Engineer: The target is a carboxypeptidase regulatory-like domain-containing protein from Cupriavidus.

Target sequence: MPTMARHEVVYASGGNDEADVKAMLAIADRFNVRLTIVDAARGEPLHGTAVFLVGRSGGSALHVTEAGPMFYLQLPAGDYRLAIGYQDWLQLTDIVVDGQPLDLTFRLPADTPAENWLFCRLANGNHAAAAVL

Starting minibinder: SEAAREIAGNILQMFKQTPKKSVLLLAMFAKTQFKDVLGFSESNPNIKKLVKILKKLVKLKEADDPGYESAVDELEEIMEALLKELQ

This is the structural model for those sequences.
């Protein structure tokens, strides 16, 4: 059975300790989307997140579990939906990759869900609203 | 459209690669794609089923209920039905 062709995404995940931070910094110039993932309360490195990416016109896609606080992507030019998941929270942003590097910081958890939670809502700038069921 | 089918295929491949205990975040992500990018109506029967099963999965996960695994199987069937609507 044929499978749909998918573009392979080059990525690096790290920043788990001081040596790993240095290794990530040494390769940063090879990537055009560079994520920093921190806890919202103190801005400390946040471990064990999930990274989701799809091209909005198809093409590239990525799902990584157990991502490190530093997460780098090499993406073709285009429009993408990018999301970071942590526990039961999902924070999304839509990005445009156009040849200039993007440096993005995700602060998680962004907001506490409402009492009857089902969905995370996307907001640029780390805003989130509880989904109403 | 060709873009919609590629996006659907990418989401399906993500589900194939994801352990059942970790699929809830992926399903939440996929739902945003169906509604925001792929144009599915909230009145679509499979979108309604998706909303119901996501609510069930949240409750089962919070309760550490062994029914979580069978609910994930139901989720996967709903996801395949949605993706088939695009083909």
């Amino acid at each position: 059975m044929p499978t749909m062709a998918r573009h392979e995404v080059v990525y690096a995940s790290g920043g788990n300790d001081e040596a790993d931070v240095k290794a990530m910094l040494a390769i940063a110039d090879r990537f055009n989307v560079r994520l920093t993932i921190v806890d919202a309360a103190r801005g400390e490195p946040l471990h064990g997140t999930a990274v989701f990416l799809v091209g909005r016109s198809g093409g590239s896609a990525l799902h990584v579990t157990e991502a490190g606080p530093m997460f780098y992507l090499q993406l073709p030019a285009g429009d993408y939906r990018l999301a970071i998941g942590y526990q039961d929270w999902l924070q999304l942003t839509d990005i445009v990759v156009d040849g200039q590097p993007l440096d993005l910081t995700f602060r998680l958890p962004a907001d506490t869900p409402a009492e009857n939670w089902l969905f995370c809502r996307l907001a640029n700038g780390n805003h989130a609203a509880a989904a109403v069921l | 459209s060709e873009a919609a089918r590629e996006i659907a295929g990418n989401i399906l491949q993500m589900f194939k690669q994801t352990p059942k205990k970790s699929v809830l975040l992926l399903a939440m992500f996929a739902k945003t794609q169906f509604k925001d990018v792929l144009g599915f109506s909230e009145s679509n029967p499979n979108i309604k089923k998706l909303v119901k099963i996501l609510k069930k999965l949240v409750k089962l996960k919070e309760a550490d209920d062994p029914g979580y695994e069978s609910a994930v199987d139901e989720l996967e069937e709903i996801m395949e039905a949605l993706l088939k609507e695009l083909q």

Analyst: Every structure and binding effect we discuss is a computed prediction, not a measurement.

Engineer: The first round is E6K. In the binder's first helix, Glu6 touches target Met4 and Gly58 and hydrogen-bonds to the Gly59 backbone. Is the mutant predicted to bind more or less avidly?

Analyst: Far more avidly, by prediction, so it becomes the template, the design we build on. Lys6 keeps only Gly58. The binder shifts, giving up some contacts while its Pro19 meets target Thr65 and its Lys21 forms a salt bridge with target Glu66. Removing the glutamate may favor this seating.

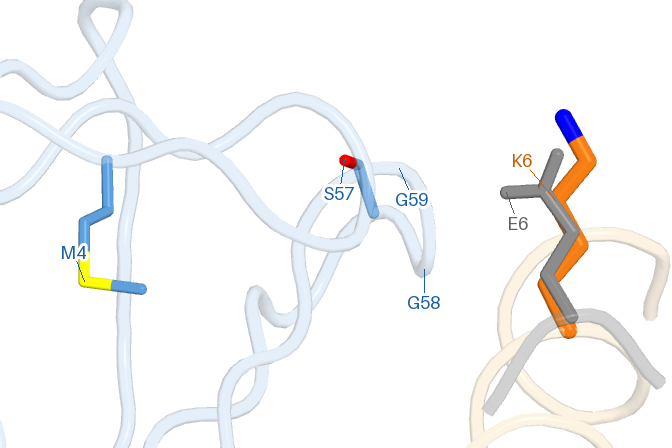
E6K beside target Met4, Gly58 and Gly59, with the old side chain gray, the new one orange and target residues blue. These views use one predicted model apiece and draw its polar contacts as dashes; the discussion ignores those that don't recur across predictions.

Engineer: Next come K6R, I7T and T32S. Lys6 touches target Gly58, and Ile7 target Val54 and Arg56; Thr32, in the second helix, hydrogen-bonds to target Arg81. If built, would this beat the template?

Analyst: Probably not; it is predicted to fall far short. Arg6 and Ser32 keep those partners, while Thr7 trades Arg56 for a hydrogen bond to the target's Gly55 backbone. The binder shifts and loses its Lys21 salt bridge, a possible cause, though no single mutation can be blamed.

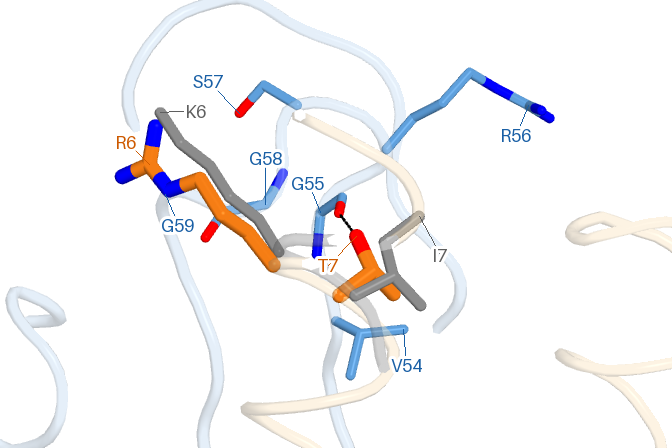
I7T and K6R along target Val54 to Gly59.

Engineer: Evaluate M28F against the template. Met28, in the second helix, lies against target Leu90, Trp117, Cys120 and Leu122.

Analyst: It is expected to underperform. Phe28 retains only Cys120, and the binder moves. A rigid ring probably follows this surface less well than flexible methionine.

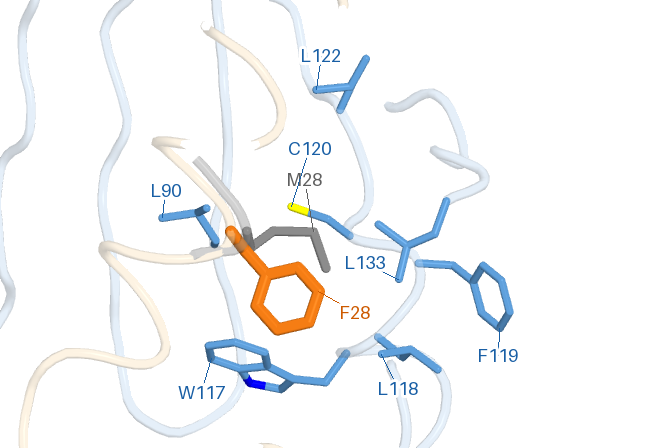
M28F among target Leu90, Trp117, Cys120 and Leu122.

Engineer: Would K6R, A27L, M28Q and F29Y together outcompete the template? Besides the Lys6 and Met28 contacts, Ala27 touches target Trp117, and Phe29 covers target Phe52, Leu53, Val54, Arg81 and Ala83.

Analyst: No, the predictions have it losing heavily, with no reliable bound arrangement. Adding polar groups at a largely hydrophobic patch may be costly, but the individual effects cannot be separated.

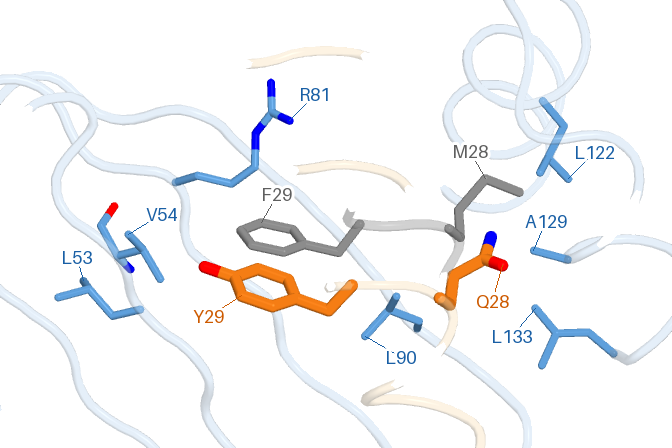
F29Y and M28Q near target Val54, Arg81 and Leu90.

Engineer: Binder Ala3 touches target Ser57, and binder Leu25 rests on target Phe52, Gly85 and Leu90, sharing Leu90 with Met28. After A3Y, L25Y and M28I, is predicted binding more or less avid?

Analyst: Much less, as modelled, and the binder's placement is uncertain. Bulkier or differently branched side chains might crowd the interface.

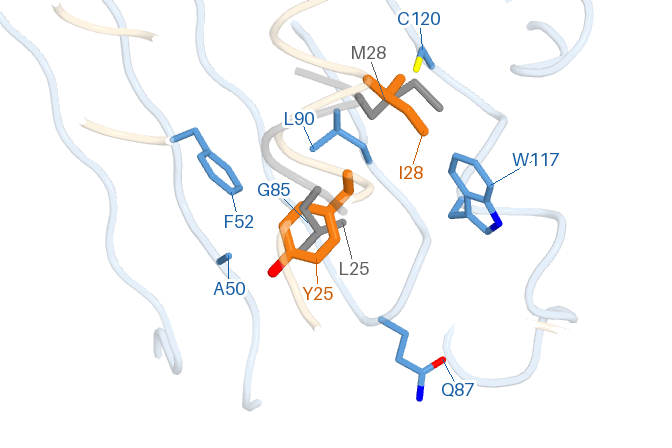
L25Y and M28I near target Phe52, Gly85 and Leu90.

Engineer: Met14, in the first helix, contacts target Leu62 and His63. Assuming M14Y were built, would it beat the template?

Analyst: Probably not; its computed binding falls far short. No dependable complex emerges. Tyrosine may be too bulky and stiff to lie against that target strand.

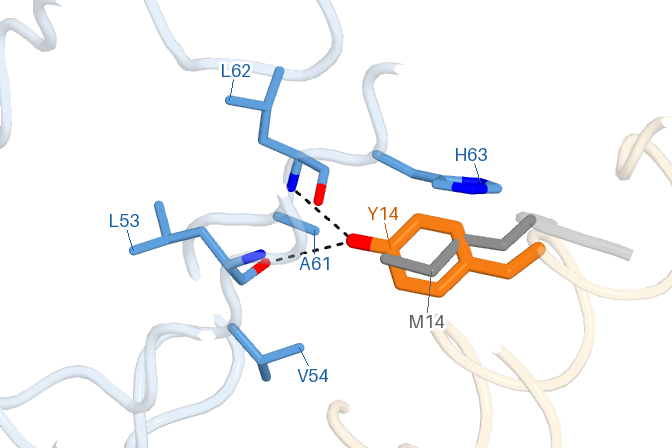
M14Y beside target Ala61, Leu62 and His63.

Engineer: Evaluate L25Y alone, replacing the leucine that meets target Phe52, Gly85 and Leu90.

Analyst: It is predicted to underperform badly. Tyr25 loses Leu90 but reaches target Tyr86, Gln87 and Asp88, hydrogen-bonding to the Gln87 backbone. Extra contacts need not mean a better fit: the long ring may simply be oversized here.

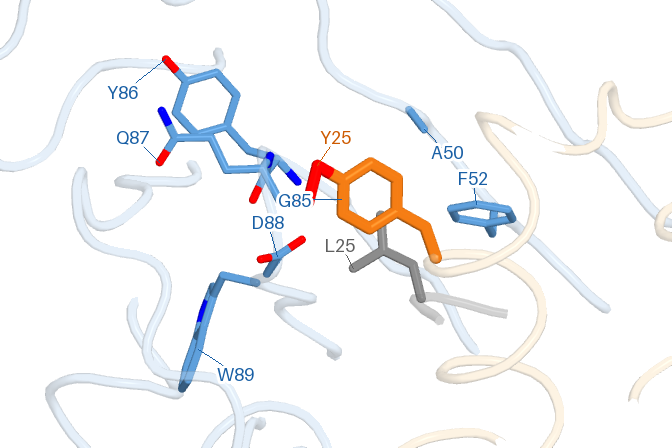
L25Y with target Phe52 and Gly85 to Trp89.

Engineer: Now take L24K, L25H, T32S and F34M. Leu24 touches target Leu118 and Cys120, Leu25 sits by target Phe52, Thr32 bonds to target Arg81, and Phe34 has no steady partner. Would this outcompete the template?

Analyst: Plausibly not; they are modelled as evenly matched, so the template stays. His25 keeps leucine's contacts and hydrogen-bonds to the target backbone at Tyr86, Gln87 and Trp89. Ser32 still bonds to Arg81, while Lys24 and Met34 make little or no contact. Histidine, being smaller than tyrosine, may fit while satisfying its polar atoms.

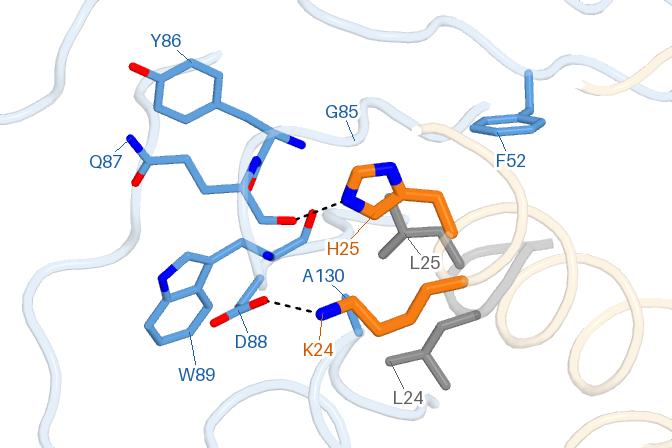
L25H and L24K with target Phe52, Tyr86, Gln87, Trp89 and Ala130.

Engineer: With A3L, L24R and D36P, is it expected to bind more or less avidly? Ala3 touches target Ser57, Leu24 touches target Leu118 and Cys120, and Asp36 forms a salt bridge with target Arg81.

Analyst: Less avidly, the prediction suggests. Leu3 adds target Arg56 and Arg24 pairs with target Asp88, but Arg81 loses both the salt bridge and a hydrogen bond from binder Thr32. Those losses, and proline's tendency to disrupt helices, may outweigh the gains.

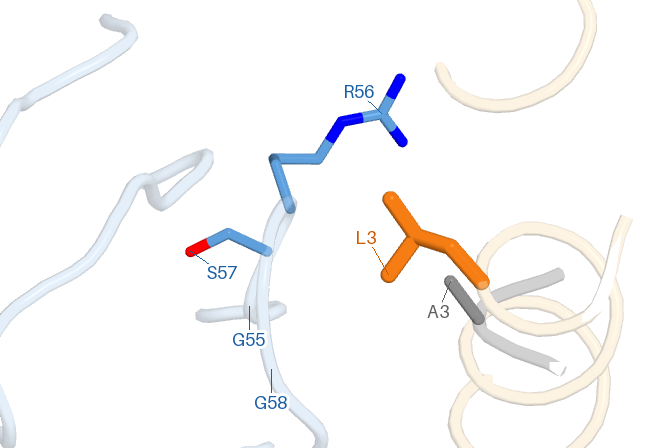
A3L beside target Arg56 and Ser57.

Engineer: Suppose A3Q, L25Y, T32D and V37Q were built together. Ala3 meets target Ser57, Leu25 the target's Phe52 patch, and Thr32 and Val37 both meet target Arg81. Would it beat the template?

Analyst: Probably not; it is expected to fall well behind, without a trustworthy docking position. L25Y is very damaging alone and could suffice, so we learn little about the others.

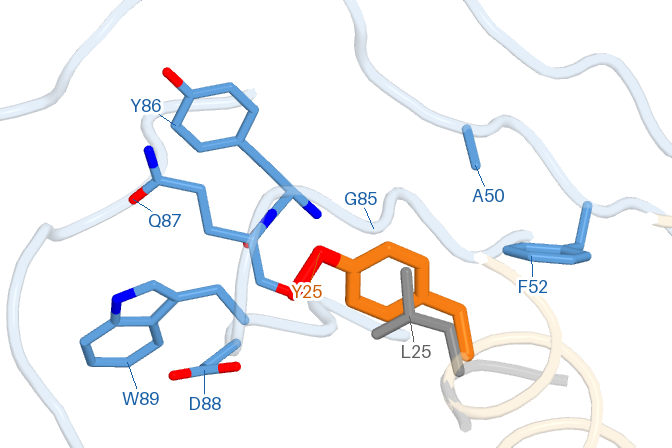
L25Y near target Phe52, Gly85 and Gln87.

Engineer: Evaluate T18Q, S22Q, A27W and V58W. Binder loop residues Thr18 and Ser22 graze the target around His63, Ala27 touches target Trp117, and Val58, in the third helix, has no steady target contact.

Analyst: It probably underperforms by a wide margin, and no clear complex is predicted. The large tryptophans might disturb the interface or the binder's fold, but there are no contacts to confirm that.

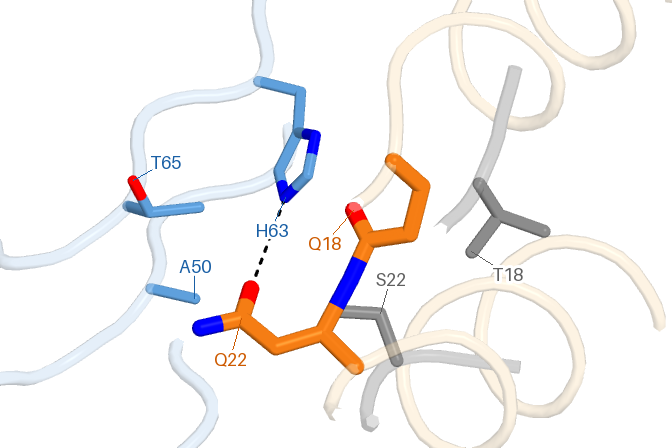
S22Q and T18Q near target Ala50, His63 and Thr65.

Engineer: Would T18I, T32S and I47F outcompete the template? Thr18 skims target His63, Thr32 bonds to target Arg81 and touches Leu92 and Leu122, and third-helix Ile47 lacks a regular target partner.

Analyst: Yes, it is predicted to win, and all three mutations enter the template. Ile18 rests against target Phe52, Ser32 keeps Arg81 and Leu92, and Phe47 remains off the interface. Binder Gln17 gains target His63, while binder Lys21 and Ser22 engage target Thr65. Better seating of the loop may explain it, though no mutation is isolated.

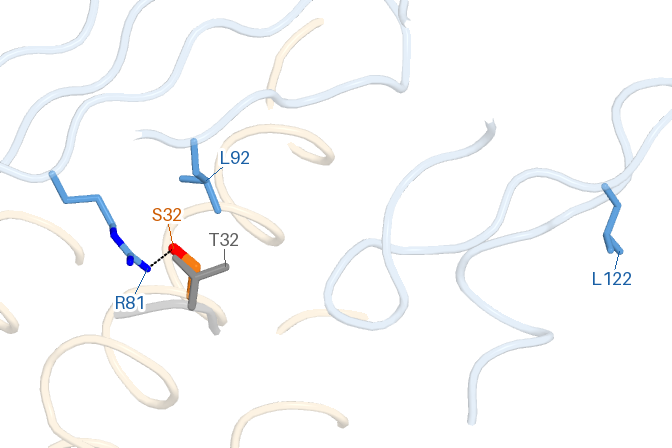
T32S with target Arg81, Leu92 and Leu122.

Engineer: Next are Q17N, P19D, L24K and Q33V. Gln17 now touches target His63, Pro19 target Thr65, Leu24 target Asp88 and Phe119, and Gln33 target Arg81. Is modelled binding more or less avid?

Analyst: More avid, as computed, making this the new template. Lys24 forms a salt bridge with Asp88 while keeping Phe119, and Val33 meets target Val54. Asn17 and Asp19 only brush their partners, and binder Ile18 leaves target Phe52. The charge pair and hydrophobic contact plausibly compensate, but the credit belongs to the set.

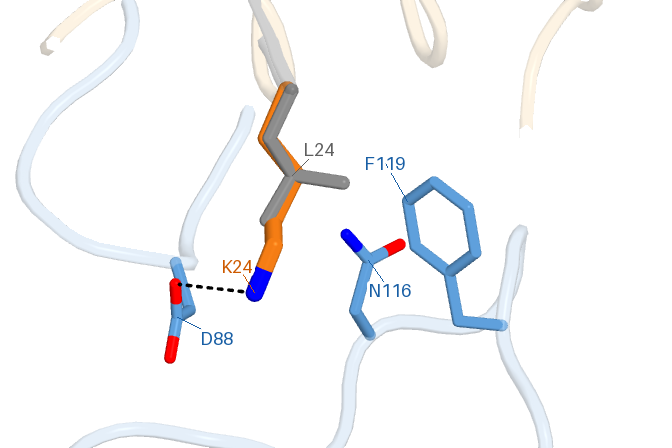
L24K with target Asp88, Asn116 and Phe119.

Engineer: Binder Ala27 has no lasting target contact in this template. If A27S were built, would it do better?

Analyst: Probably not; they are predicted to be even, so alanine stays. Ser27 only grazes target Leu122, presumably too lightly to matter.

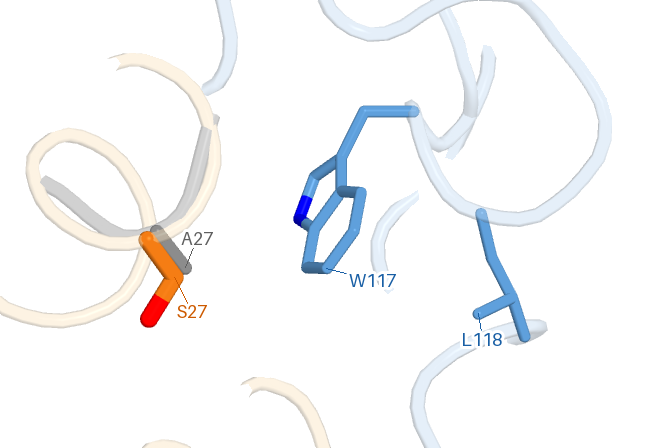
A27S near target Trp117 and Leu118.

Engineer: Evaluate I7V, given that binder Ile7 now leans on target Arg56.

Analyst: It is expected to match the template and is not kept. Val7 holds the same contact, so isoleucine's extra carbon seems dispensable.

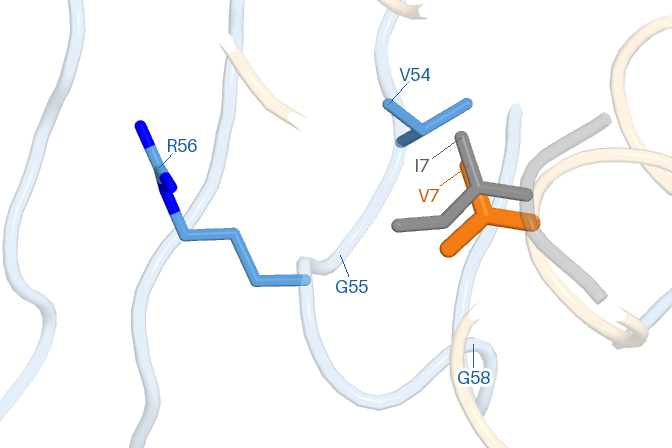
I7V beside target Val54 and Arg56.

Engineer: First-helix Asn10 touches target Ala61 and hydrogen-bonds to the target's Gly58 backbone. Would N10D outcompete the template?

Analyst: Plausibly not; the predictions are level, and asparagine remains. Asp10 keeps Ala61 and bonds to the target's Gly59 backbone instead, apparently an equal trade.

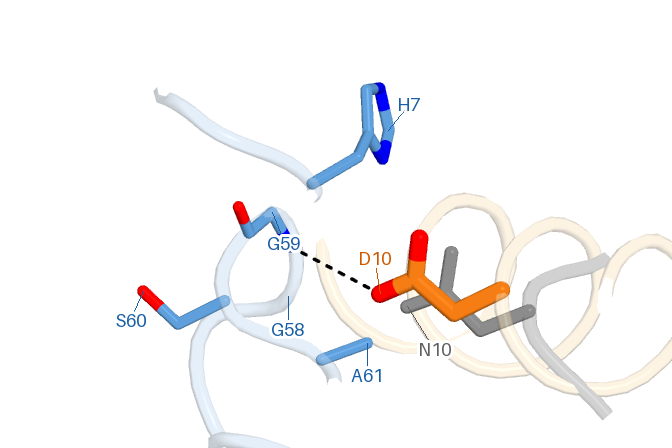
N10D with target Gly58, Gly59 and Ala61.

Engineer: After K6S, I7L and N17L, is it predicted to bind more or less avidly? The old residues respectively touch target Gly58, Arg56 and, faintly, His63.

Analyst: Apparently neither; modelled binding is about the same, and the template stands. Ser6 bonds to the target's Gly59 backbone, Leu7 meets target Val54, and Leu17 rests on His63. This suggests that binder position 6 needs no positive charge.

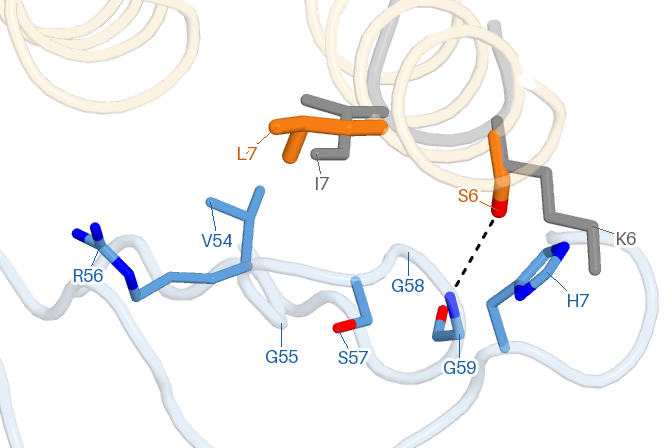
I7L and K6S along target Val54 to Gly59.

Engineer: Assuming K6E, L25N and F47I were built together, would they beat the template? Lys6 touches target Gly58, Leu25 covers target Phe52, Gly85 and Leu90, and Phe47 has no steady partner.

Analyst: Probably not; the variant is predicted to fall far short, and it docks differently. Glu6 and Ile47 make no stable contact, while Asn25 bonds to the target's Leu90 backbone and touches its Leu92. Restoring the glutamate and losing leucine's hydrophobic packing may both contribute.

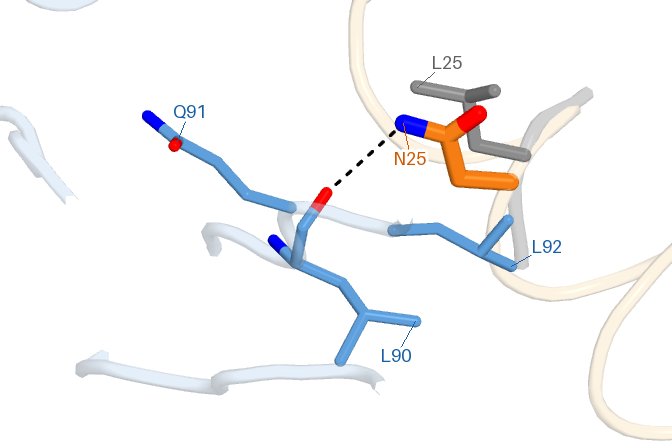
L25N by target Leu90, Gln91 and Leu92, with the old binder laid onto the new pose.

Engineer: Which design ranks best overall?

Analyst: The template carrying E6K, Q17N, T18I, P19D, L24K, T32S, Q33V and I47F. It is predicted to bind far better than the start, with a confidently modelled interface.

Its sequence: SEAARKIAGNILQMFKNIDKKSVKLLAMFAKSVFKDVLGFSESNPNFKKLVKILKKLVKLKEADDPGYESAVDELEEIMEALLKELQ

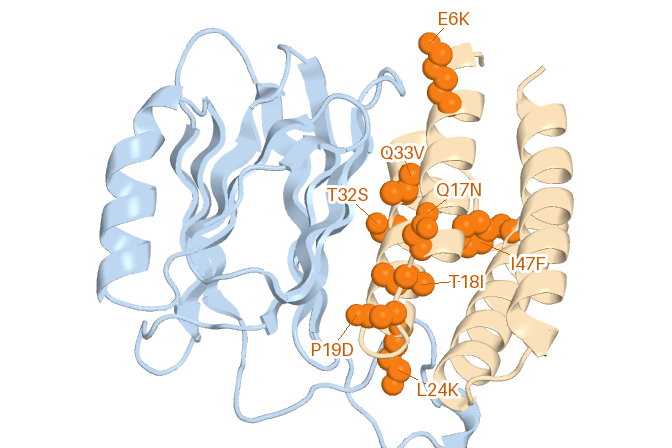
The final complex, with the target pale blue, the binder pale orange and side chains that differ from the start as orange spheres.

Engineer: What does this target want from a binder?

Analyst: The predictions favor a hydrophobic second-helix face across the target's strands. Binder Leu25, Leu26 and Phe29 gather around target Phe52, flexible Met28 lies on target Leu90, and Val33 meets target Val54. Polar partners flank that face: Ser32 and Asp36 hold target Arg81, with Val37 alongside, and Lys24 pairs with target Asp88.

On the first helix, they favor methionine at 14, an aliphatic residue at 7, asparagine or aspartate at 10, and lysine at 6, where serine also appears tolerable. They disfavor glutamate at 6, tyrosine at 14 or 25, and phenylalanine at 28. Asparagine at 25 and proline at 36 also look risky, although that evidence comes only from combined mutations.